Scientist: The target is an N-formylglutamate amidohydrolase from Cytophagales, or possibly one domain of it: MFAGADTILMSHRGWDPGALNLAKYLARQLEAPLFIQKASRLLIEMNRSLYNKELFSEFTTNIEQRLKDHLLEKYYYPYRTEVEQKIAEYINQGSPVLHLSVHTFTPVLNGIIRTVDIGLLYDDARLAEKRFCEEWKLRLNAELTESVIMLNCPYNGADDGFTTYLRTKFQENDYLGIELEINQKHNDTPEMKQIKEALVYSLSPFIYR

The starting binder is an antibody Fv, numbered sequentially along each chain: VH: QVQLQESGPGLVAPSQSLSITCTVSGFSLTSYHVNWVRQPPGKGLEWLGMITSGGSTFYNSALKSRLSISKDNSKSQVFLKMNSLHTDDTARYYCARLDWGYFDYWGQGTTLTVSS VL: DIVLTQSPASLSASVGETVTITCRASGNIHSALAWYQQKQGKSPQLLVYYNKVLADGVPSRFSGSGSGTQYSLKINSLQPDDFGSYYCQHYFRGIVTFGGGTKLEIK

Predicted complex (target, then binder):
């Protein structure tokens, strides 16, 4: 169980509006490495496993296998391998890793308004991740009294995704894979400023550097 | 059943050195930070320093030149050393576990008297 | 480094009264403040953390409030067991700071 982390590592989902800017802010303030996705998700979704039907978009699902293999070799494997190898390096040096994967979500999906402001997504099977998110939610609630902060909402952190894959590679006492989901209604608002500052300061007691 | 327990010499002469041991149980020193805090008689709490789960050390800047904190993870022990003792160093010395920036468990403390 | 200034240094109150102890920080600490209670001859005990969160077993008559640089601990319906010393505390990146303390004495 982590009482604190030597190492925090940032990534983002490249197609989520506002996610890159938020990830850049957090990485800078927490002095953490940031891994940036360089391919359009309309070409290939790097947050999905190879067996997931959403790996290729409607624009690429029917292209030749040779071209699909090229997208995998050019974008998918280099990105995922680089992140995995960096995490392994830290863990081999005795440094447990907190990985924050920054996502955003639309305020309306299929006609349904989503009122969650901040989602902390983790794997319920990993007690260390659950305890981390519960404590982080407590601290965020103390700063953001008007915000709706929820665990495993709007999505479940154990769903198919890059953090789910990385959990198969690293033990729960070495790696916390947390997806941070911010409602896109806050993009480019004064409220986003409050949210991003609260995210930094609520994590600072967990980080001792 | 988290516990911290301090042990030390009780009485030490001025100009000598202090060595206090904090023995912990119910948690691993590789998972939590341990701090030293002292309290002179009738006075407030004074933070002395910290050793992190990873072994990094941080010290109260006013006392830094006289302090050394180390640990032995396999023995579940944290060590405080303080040199060049003065009578003003007479205090109760605590070790405490830091979790998310706050002290959730404290030892009972051990009294050090610095007297000729 | 952040400096925490507690006031008052000492306070007398009767059982059943409501008291407020303040902690002022030299800079914005973003609610990263804890309160400890220390009874005579005992170790400090965590009372409130992250400004407003009660530690396990702490009665709801204790509450923390404030933001920025100004924070308070409120004790409603003071009980005989509440007298002792109270300390605020802040942590940032390896450095711990305590307030000077407030001694609460019963009339």
């Amino acid at each position: 169980m982590f009482a604190g982390a030597d190492t925090i590592l940032m990534s983002h989902r490249g197609w989520d509006p506002g996610a890159l800017n938020l990830a850049k802010y957090l990485a800078r303030q927490l002095e953490a490495p940031l891994f940036i996705q360089k391919a359009s998700r309309l070409l290939i979704e790097m947050n999905r496993s190879l067996y997931n039907k959403e790996l290729f978009s409607e624009f690429t699902t029917n292209i030749e296998q040779r071209l699909k293999d090229h997208l995998l070799e050019k974008y998918y494997y280099p990105y995922r391998t680089e992140v995995e190898q960096k995490i392994a390096e830290y863990i081999n040096q005795g440094s447990p890793v907190l990985h924050l994967s920054v996502h955003t979500f639309t305020p309306v999906l299929n006609g349904i308004i989503r009122t969650v402001d901040i989602g902390l997504l983790y794997d319920d099977a990993r007690l260390a991740e659950k305890r981390f998110c519960e404590e982080w939610k407590l601290r965020l609630n103390a700063e953001l009294t008007e915000s709706v902060i929820m665990l495993n909402c709007p999505y479940n952190g154990a769903d198919d995704g890059f953090t789910t894959y990385l959990r198969t590679k690293f033990q729960e006492n070495d790696y916390l894979g947390i997806e941070l989901e911010i409602n896109q209604k806050h993009n480019d608002t004064p409220e986003m400023k409050q949210i991003k500052e609260a995210l930094v300061y609520s994590l600072s007691p967990f980080i001792y550097r | 059943q988290v516990q911290l327990q301090e042990s030390g010499p009780g009485l030490v002469a001025p100009s000598q050195s202090l060595s206090i041991t904090c023995t912990v149980s119910g948690f691993s020193l590789t998972s939590y930070h341990v701090n030293w805090v002292r309290q002179p008689p009738g006075k407030g709490l004074e933070w002395l320093g910290m050793i992190t789960s990873g072994g990094s050390t941080f010290y109260n800047s006013a006392l830094k030149s006289r302090l050394s904190i180390s640990k032995d993870n396999s023995k579940s022990q944290v060590f405080l050393k303080m040199n060049s003792l003065h009578t003003d160093d007479t205090a109760r010395y605590y070790c405490a576990r830091l979790d998310w920036g706050y002290f959730d468990y404290w030892g009972q403390g051990t009294t050090l008297t610095v007297s000729s | 480094d952040i400096v925490l200034t507690q006031s008052p240094a000492s306070l007398s109150a009767s059982v059943g009264e409501t008291v407020t102890i303040t902690c002022r920080a030299s800079g914005n600490i973003h609610s990263a403040l804890a309160w400890y209670q220390q009874k005579q001859g005992k170790s400090p005990q965590l009372l409130v953390y992250y400004n407003k969160v009660l530690a396990d077993g702490v009665p709801s008559r204790f509450s923390g409030s404030g933001s920025g640089t100004q924070y308070s601990l409120k004790i409603n319906s003071l009980q005989p067991d509440d007298f002792g010393s109270y300390y605020c505390q802040h942590y940032f990146r390896g450095i711990v700071t305590f307030g000077g303390g407030t001694k609460l004495e019963i009339k």

Where do they meet?

Colleague: The site combines helical target residues, including Gln29, Phe132 to Glu143 and Val200 to Phe206, with loops at both ends of the chain. Heavy Trp100 lies against target Phe132, Glu135, Trp136, Arg139 and Phe206, while heavy His33 and Thr52 meet target Tyr208. Every structure and binding effect here is computed, with none measured by experiment. Binder residues always carry the label heavy or light; the others are the target's.

Scientist: What does heavy D99F do as a first step?

Colleague: Heavy Asp99, in CDR-H3, has no consistent contact with the target. With phenylalanine, the design is far less likely to bind, by the model, and no reliable pose emerges. Contacts don't explain this, though aspartate may support the loop's shape.

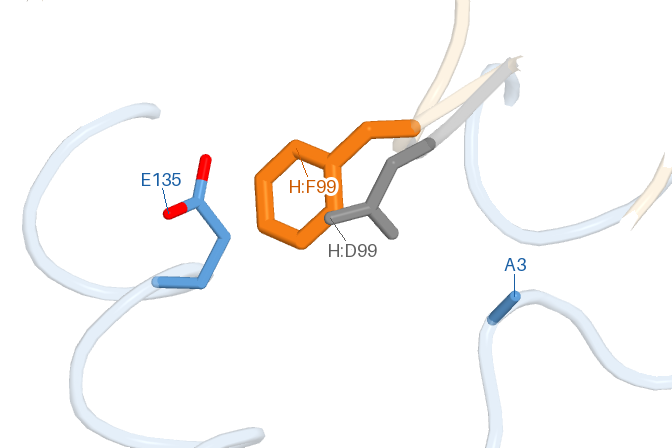
Heavy D99F, overlaid on the earlier pose near target Ala3 and Glu135, with the old side chain gray, the new one orange and target residues blue. Dashes in these pictures mark polar contacts in a single prediction; the text follows the consensus of the predictions, so the two can differ.

Scientist: And light R93Y?

Colleague: Light Arg93, in CDR-L3, hydrogen-bonds to the Gln29 backbone and forms a salt bridge with Glu31. The change is predicted to be very harmful, leaving the binder's placement uncertain. Tyrosine lacks arginine's charge and flexible reach, and either could matter.

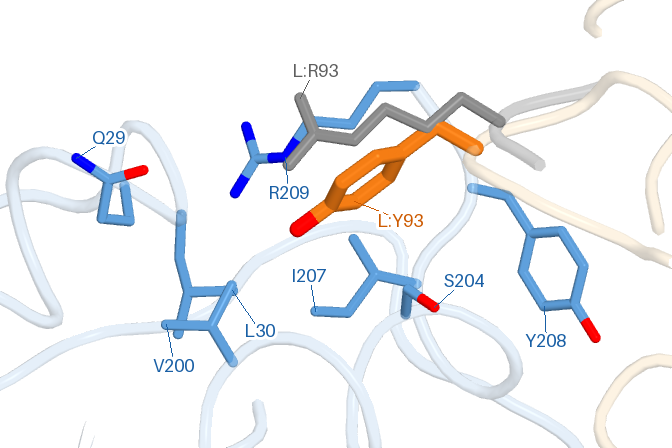
Light R93Y with target Gln29, Leu30, Val200, Ser204 and Ile207 to Arg209.

Scientist: How does light S31A fare?

Colleague: Light Ser31, in CDR-L1, rests against Glu143 and hydrogen-bonds to it. Alanine is predicted to be harmless, with no real gain. It touches Ala142 and Glu143, while light Arg93 loses its salt bridge and gains packing on Gln29. Apparently neither the serine's hydrogen bond nor that bridge is essential. The working design is still the starting one.

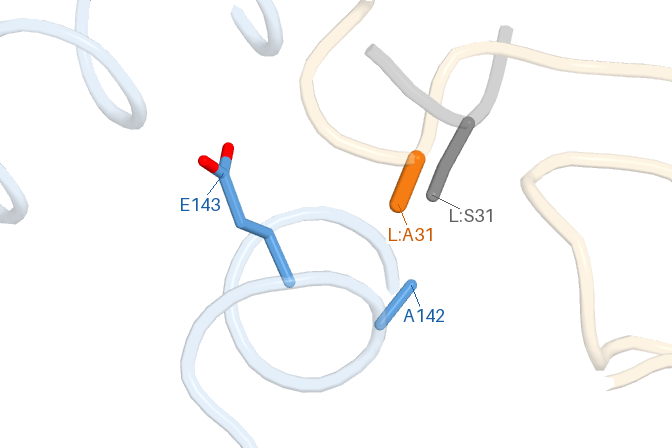
Light S31A beside target Ala142 and Glu143.

Scientist: What about heavy G101W?

Colleague: Heavy Gly101, in CDR-H3, only grazes Pro205. Tryptophan ranks far worse and gives no dependable pose. Perhaps the loop needs glycine's backbone freedom or has little room for a side chain.

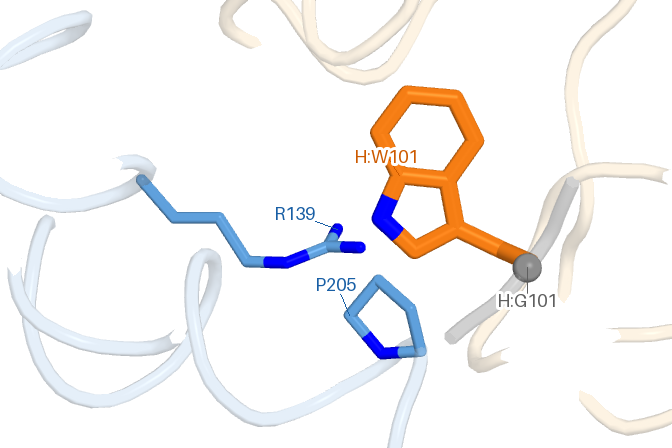
Heavy G101W, overlaid on the earlier pose near target Arg139 and Pro205.

Scientist: What happens with light H30V?

Colleague: Light His30, in CDR-L1, lies against Tyr201. This change is expected to hurt. Valine still touches Tyr201, so the contacts don't settle why, but a flat, polar ring may suit that tyrosine better than a short, branched group.

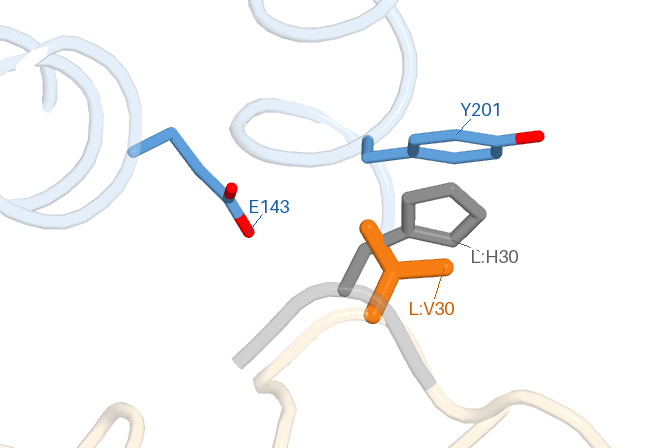
Light H30V near target Glu143 and Tyr201.

Scientist: And heavy F58Y?

Colleague: Heavy Phe58, in CDR-H2, makes no lasting target contact. Tyrosine ranks about the same, so phenylalanine stays. The tyrosine hydrogen-bonds to the Arg209 backbone, but a bond at the target's chain end may do little more than replace one with water.

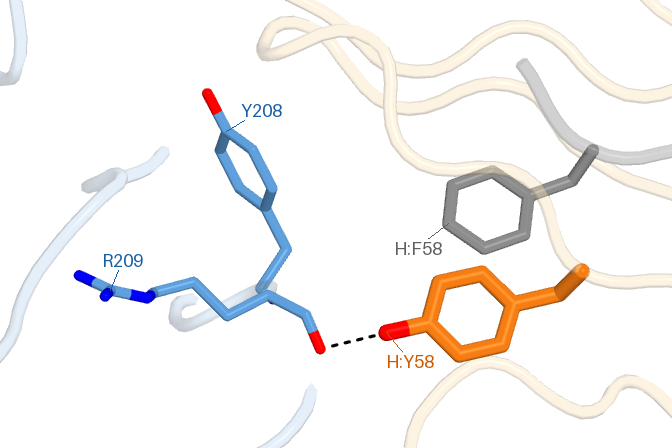
Heavy F58Y beside target Tyr208 and Arg209.

Scientist: What comes of heavy S31N?

Colleague: Heavy Ser31, in CDR-H1, brushes Met1 and Ala3. The variant is about as likely to bind, by the model, and is not kept. Asparagine just skims Ala3, and heavy Phe58 picks up Arg209. Either small polar residue seems acceptable at this edge.

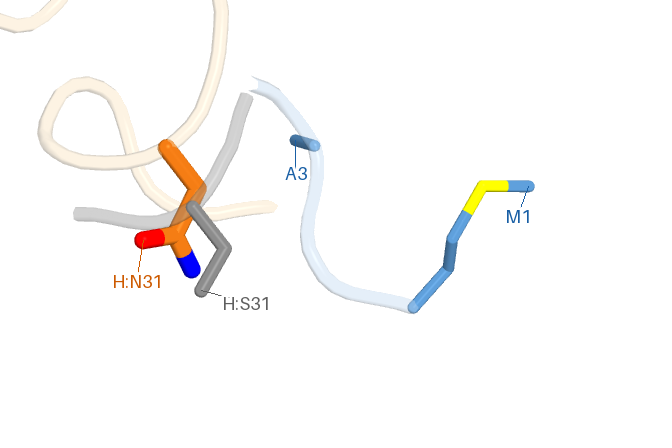
Heavy S31N near target Met1 and Ala3.

Scientist: How about light R93V?

Colleague: It replaces the arginine that bonds to Gln29 and Glu31, and it is expected to hurt badly. No convincing pose remains. Valine is short and nonpolar, so it presumably cannot stand in for a long hydrogen-bond donor.

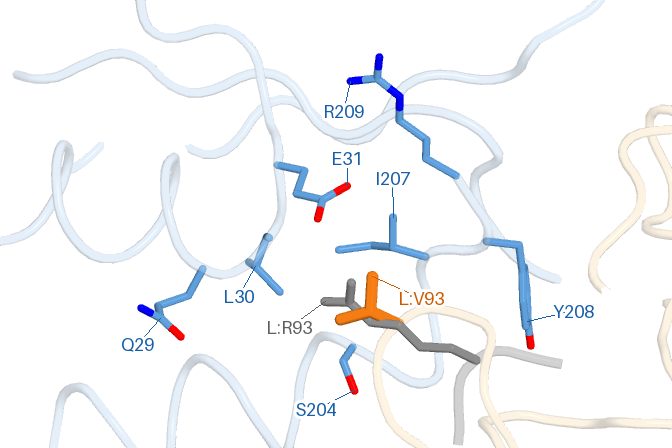
Light R93V with target Gln29 to Glu31, Ser204 and Ile207 to Arg209.

Scientist: What does heavy G54S do?

Colleague: Heavy Gly54, in CDR-H2, makes only faint contact with Asp6. Serine is predicted to be helpful and enters the working design. It lightly touches Asp6 and Tyr208. Elsewhere, light Tyr49 gains a hydrogen bond to Glu135 and packing against Glu135 and Arg139, while light Tyr50 leaves Ala142. The benefit may therefore come from how the whole Fv settles.

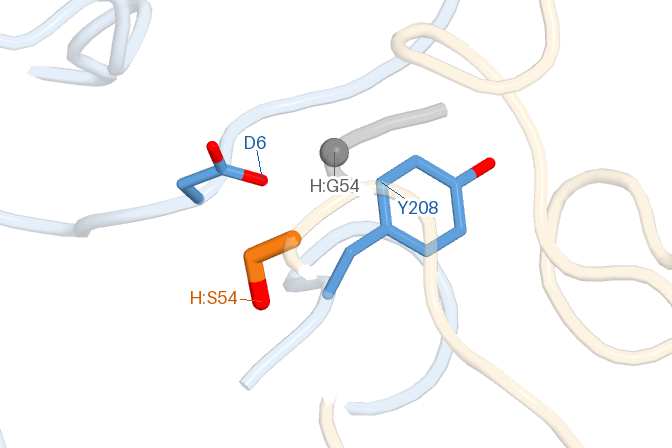
Heavy G54S beside target Asp6 and Tyr208.

Scientist: And light R93T on that background?

Colleague: In the working design, light Arg93 hydrogen-bonds to the Gln29 backbone. Threonine ranks worse, so arginine stays. Its backbone bonds to Ser204, but the link to Gln29 is gone. Tyrosine, valine and threonine all fall short, which suggests that arginine's reach and hydrogen-bonding tip suit this spot.

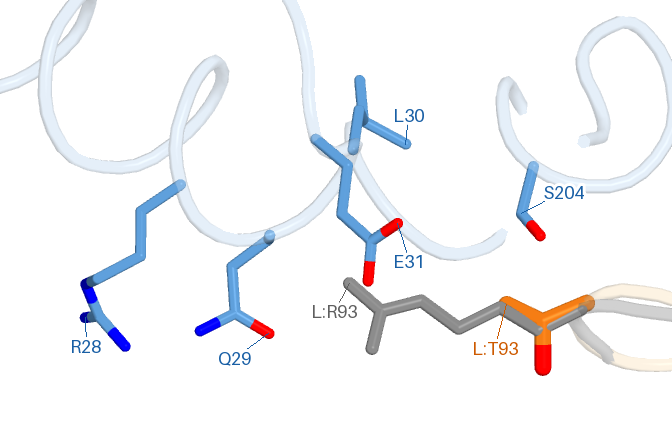
Light R93T with target Arg28 to Glu31 and Ser204.

Scientist: Where does heavy G101F lead?

Colleague: The glycine it replaces has just that slight contact with Pro205. By the model, the variant is less likely to bind. Phenylalanine reaches Glu135, Arg139, Pro205 and Phe206, but the pose shifts, and heavy Trp100 loses both its packing and its backbone hydrogen bond with Arg139. The new contacts seem to come at the neighbor's expense.

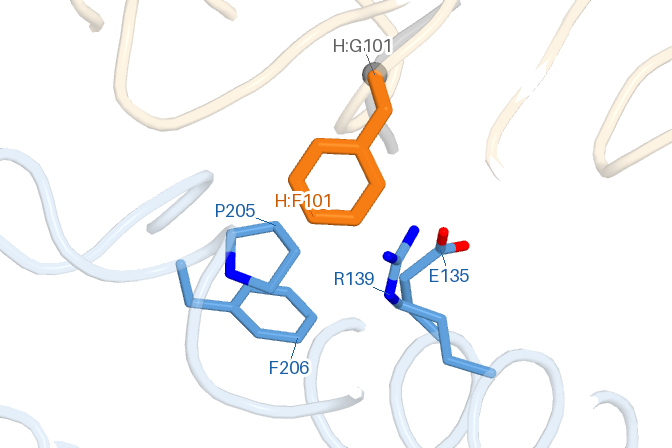
Heavy G101F, with the old binder overlaid on the new pose, near target Glu135, Arg139, Pro205 and Phe206.

Scientist: And heavy G101S?

Colleague: Again the change removes the glycine beside Pro205, and it is predicted to be harmful. Serine scarcely meets Arg139 and Pro205, yet heavy Trp100 again loses its backbone bond to Arg139. Since even a small side chain costs something, the loop probably depends on a shape or close fit that glycine allows.

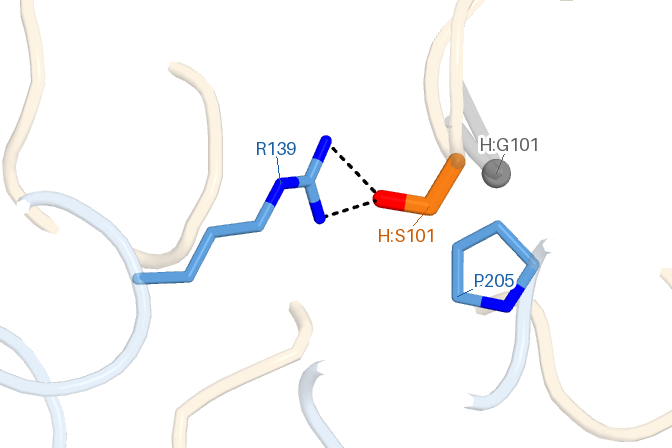
Heavy G101S near target Arg139 and Pro205.

Scientist: What about light S31N?

Colleague: Light Ser31 still touches and hydrogen-bonds to Glu143. Asparagine is expected to neither help nor hurt, and serine stays. It hardly reaches Glu143, and light Phe92 loses Tyr201 and Ser204, while heavy Ser31 and Tyr32 gain contacts with Met1. Those shifts may offset each other, and as with alanine, the serine's bond looks dispensable.

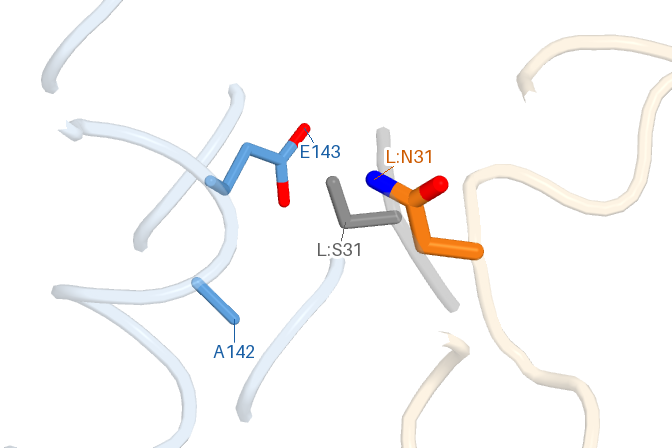
Light S31N beside target Ala142 and Glu143.

Scientist: How does heavy Y102R turn out?

Colleague: Heavy Tyr102, in CDR-H3, sits against Arg139. Arginine ranks far better and joins the working design. It forms a salt bridge with Glu135, which loses its hydrogen bond from light Tyr49. Heavy Tyr32 also gains contact with Met1, and heavy Thr52 with Tyr208. Pairing opposite charges beside the heavy Trp100 patch is the likeliest reason for the gain.

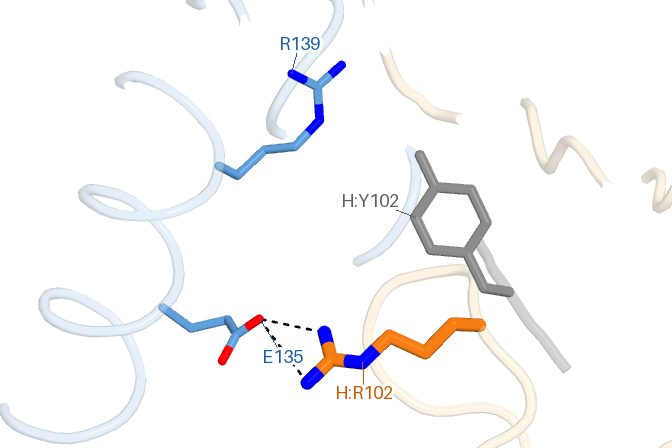
Heavy Y102R with target Glu135 and Arg139.

Scientist: Which design is best overall?

Colleague: The one carrying heavy G54S+Y102R: VH: QVQLQESGPGLVAPSQSLSITCTVSGFSLTSYHVNWVRQPPGKGLEWLGMITSSGSTFYNSALKSRLSISKDNSKSQVFLKMNSLHTDDTARYYCARLDWGRFDYWGQGTTLTVSS VL: DIVLTQSPASLSASVGETVTITCRASGNIHSALAWYQQKQGKSPQLLVYYNKVLADGVPSRFSGSGSGTQYSLKINSLQPDDFGSYYCQHYFRGIVTFGGGTKLEIK

It ranks far better than the start, and its predicted interface is confident. In this complex, heavy Ser54 hydrogen-bonds to Asp6.

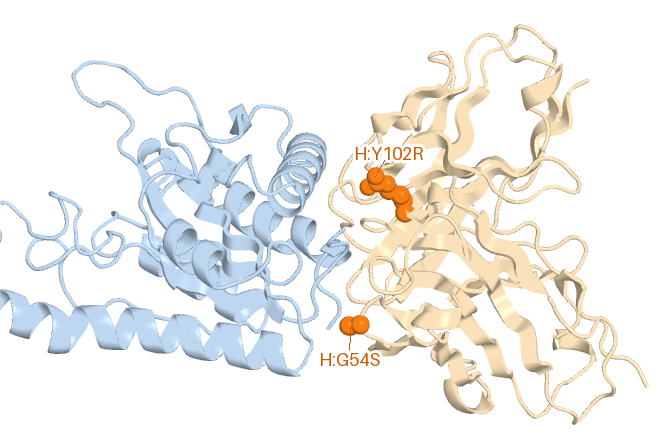
The whole final complex, with the target pale blue, the binder pale orange and the side chains that differ from the start as orange spheres.

Scientist: So what does this target want from a binder?

Colleague: The predictions favor arginine at heavy 102 to pair with Glu135, arginine at light 93 to reach the Gln29 backbone, and a small polar serine at heavy 54 near Asp6. They also favor keeping heavy Asp99, heavy Gly101 and light His30.

Aromatic residues supply much of the modelled packing: heavy Trp100 against Phe132, Trp136 and Phe206, heavy His33 at Tyr208, light Tyr50 at Leu138 and Arg139, and light Tyr91 and Phe92 at Pro205 and Tyr201. These are never varied, so their importance is inferred from contacts alone.

Light 31, heavy 31 and heavy 58 tolerate the modest changes tried, without predicted gain. The changes to avoid are adding a side chain at heavy 101, phenylalanine at heavy 99, valine at light 30, and tyrosine, valine or threonine at light 93.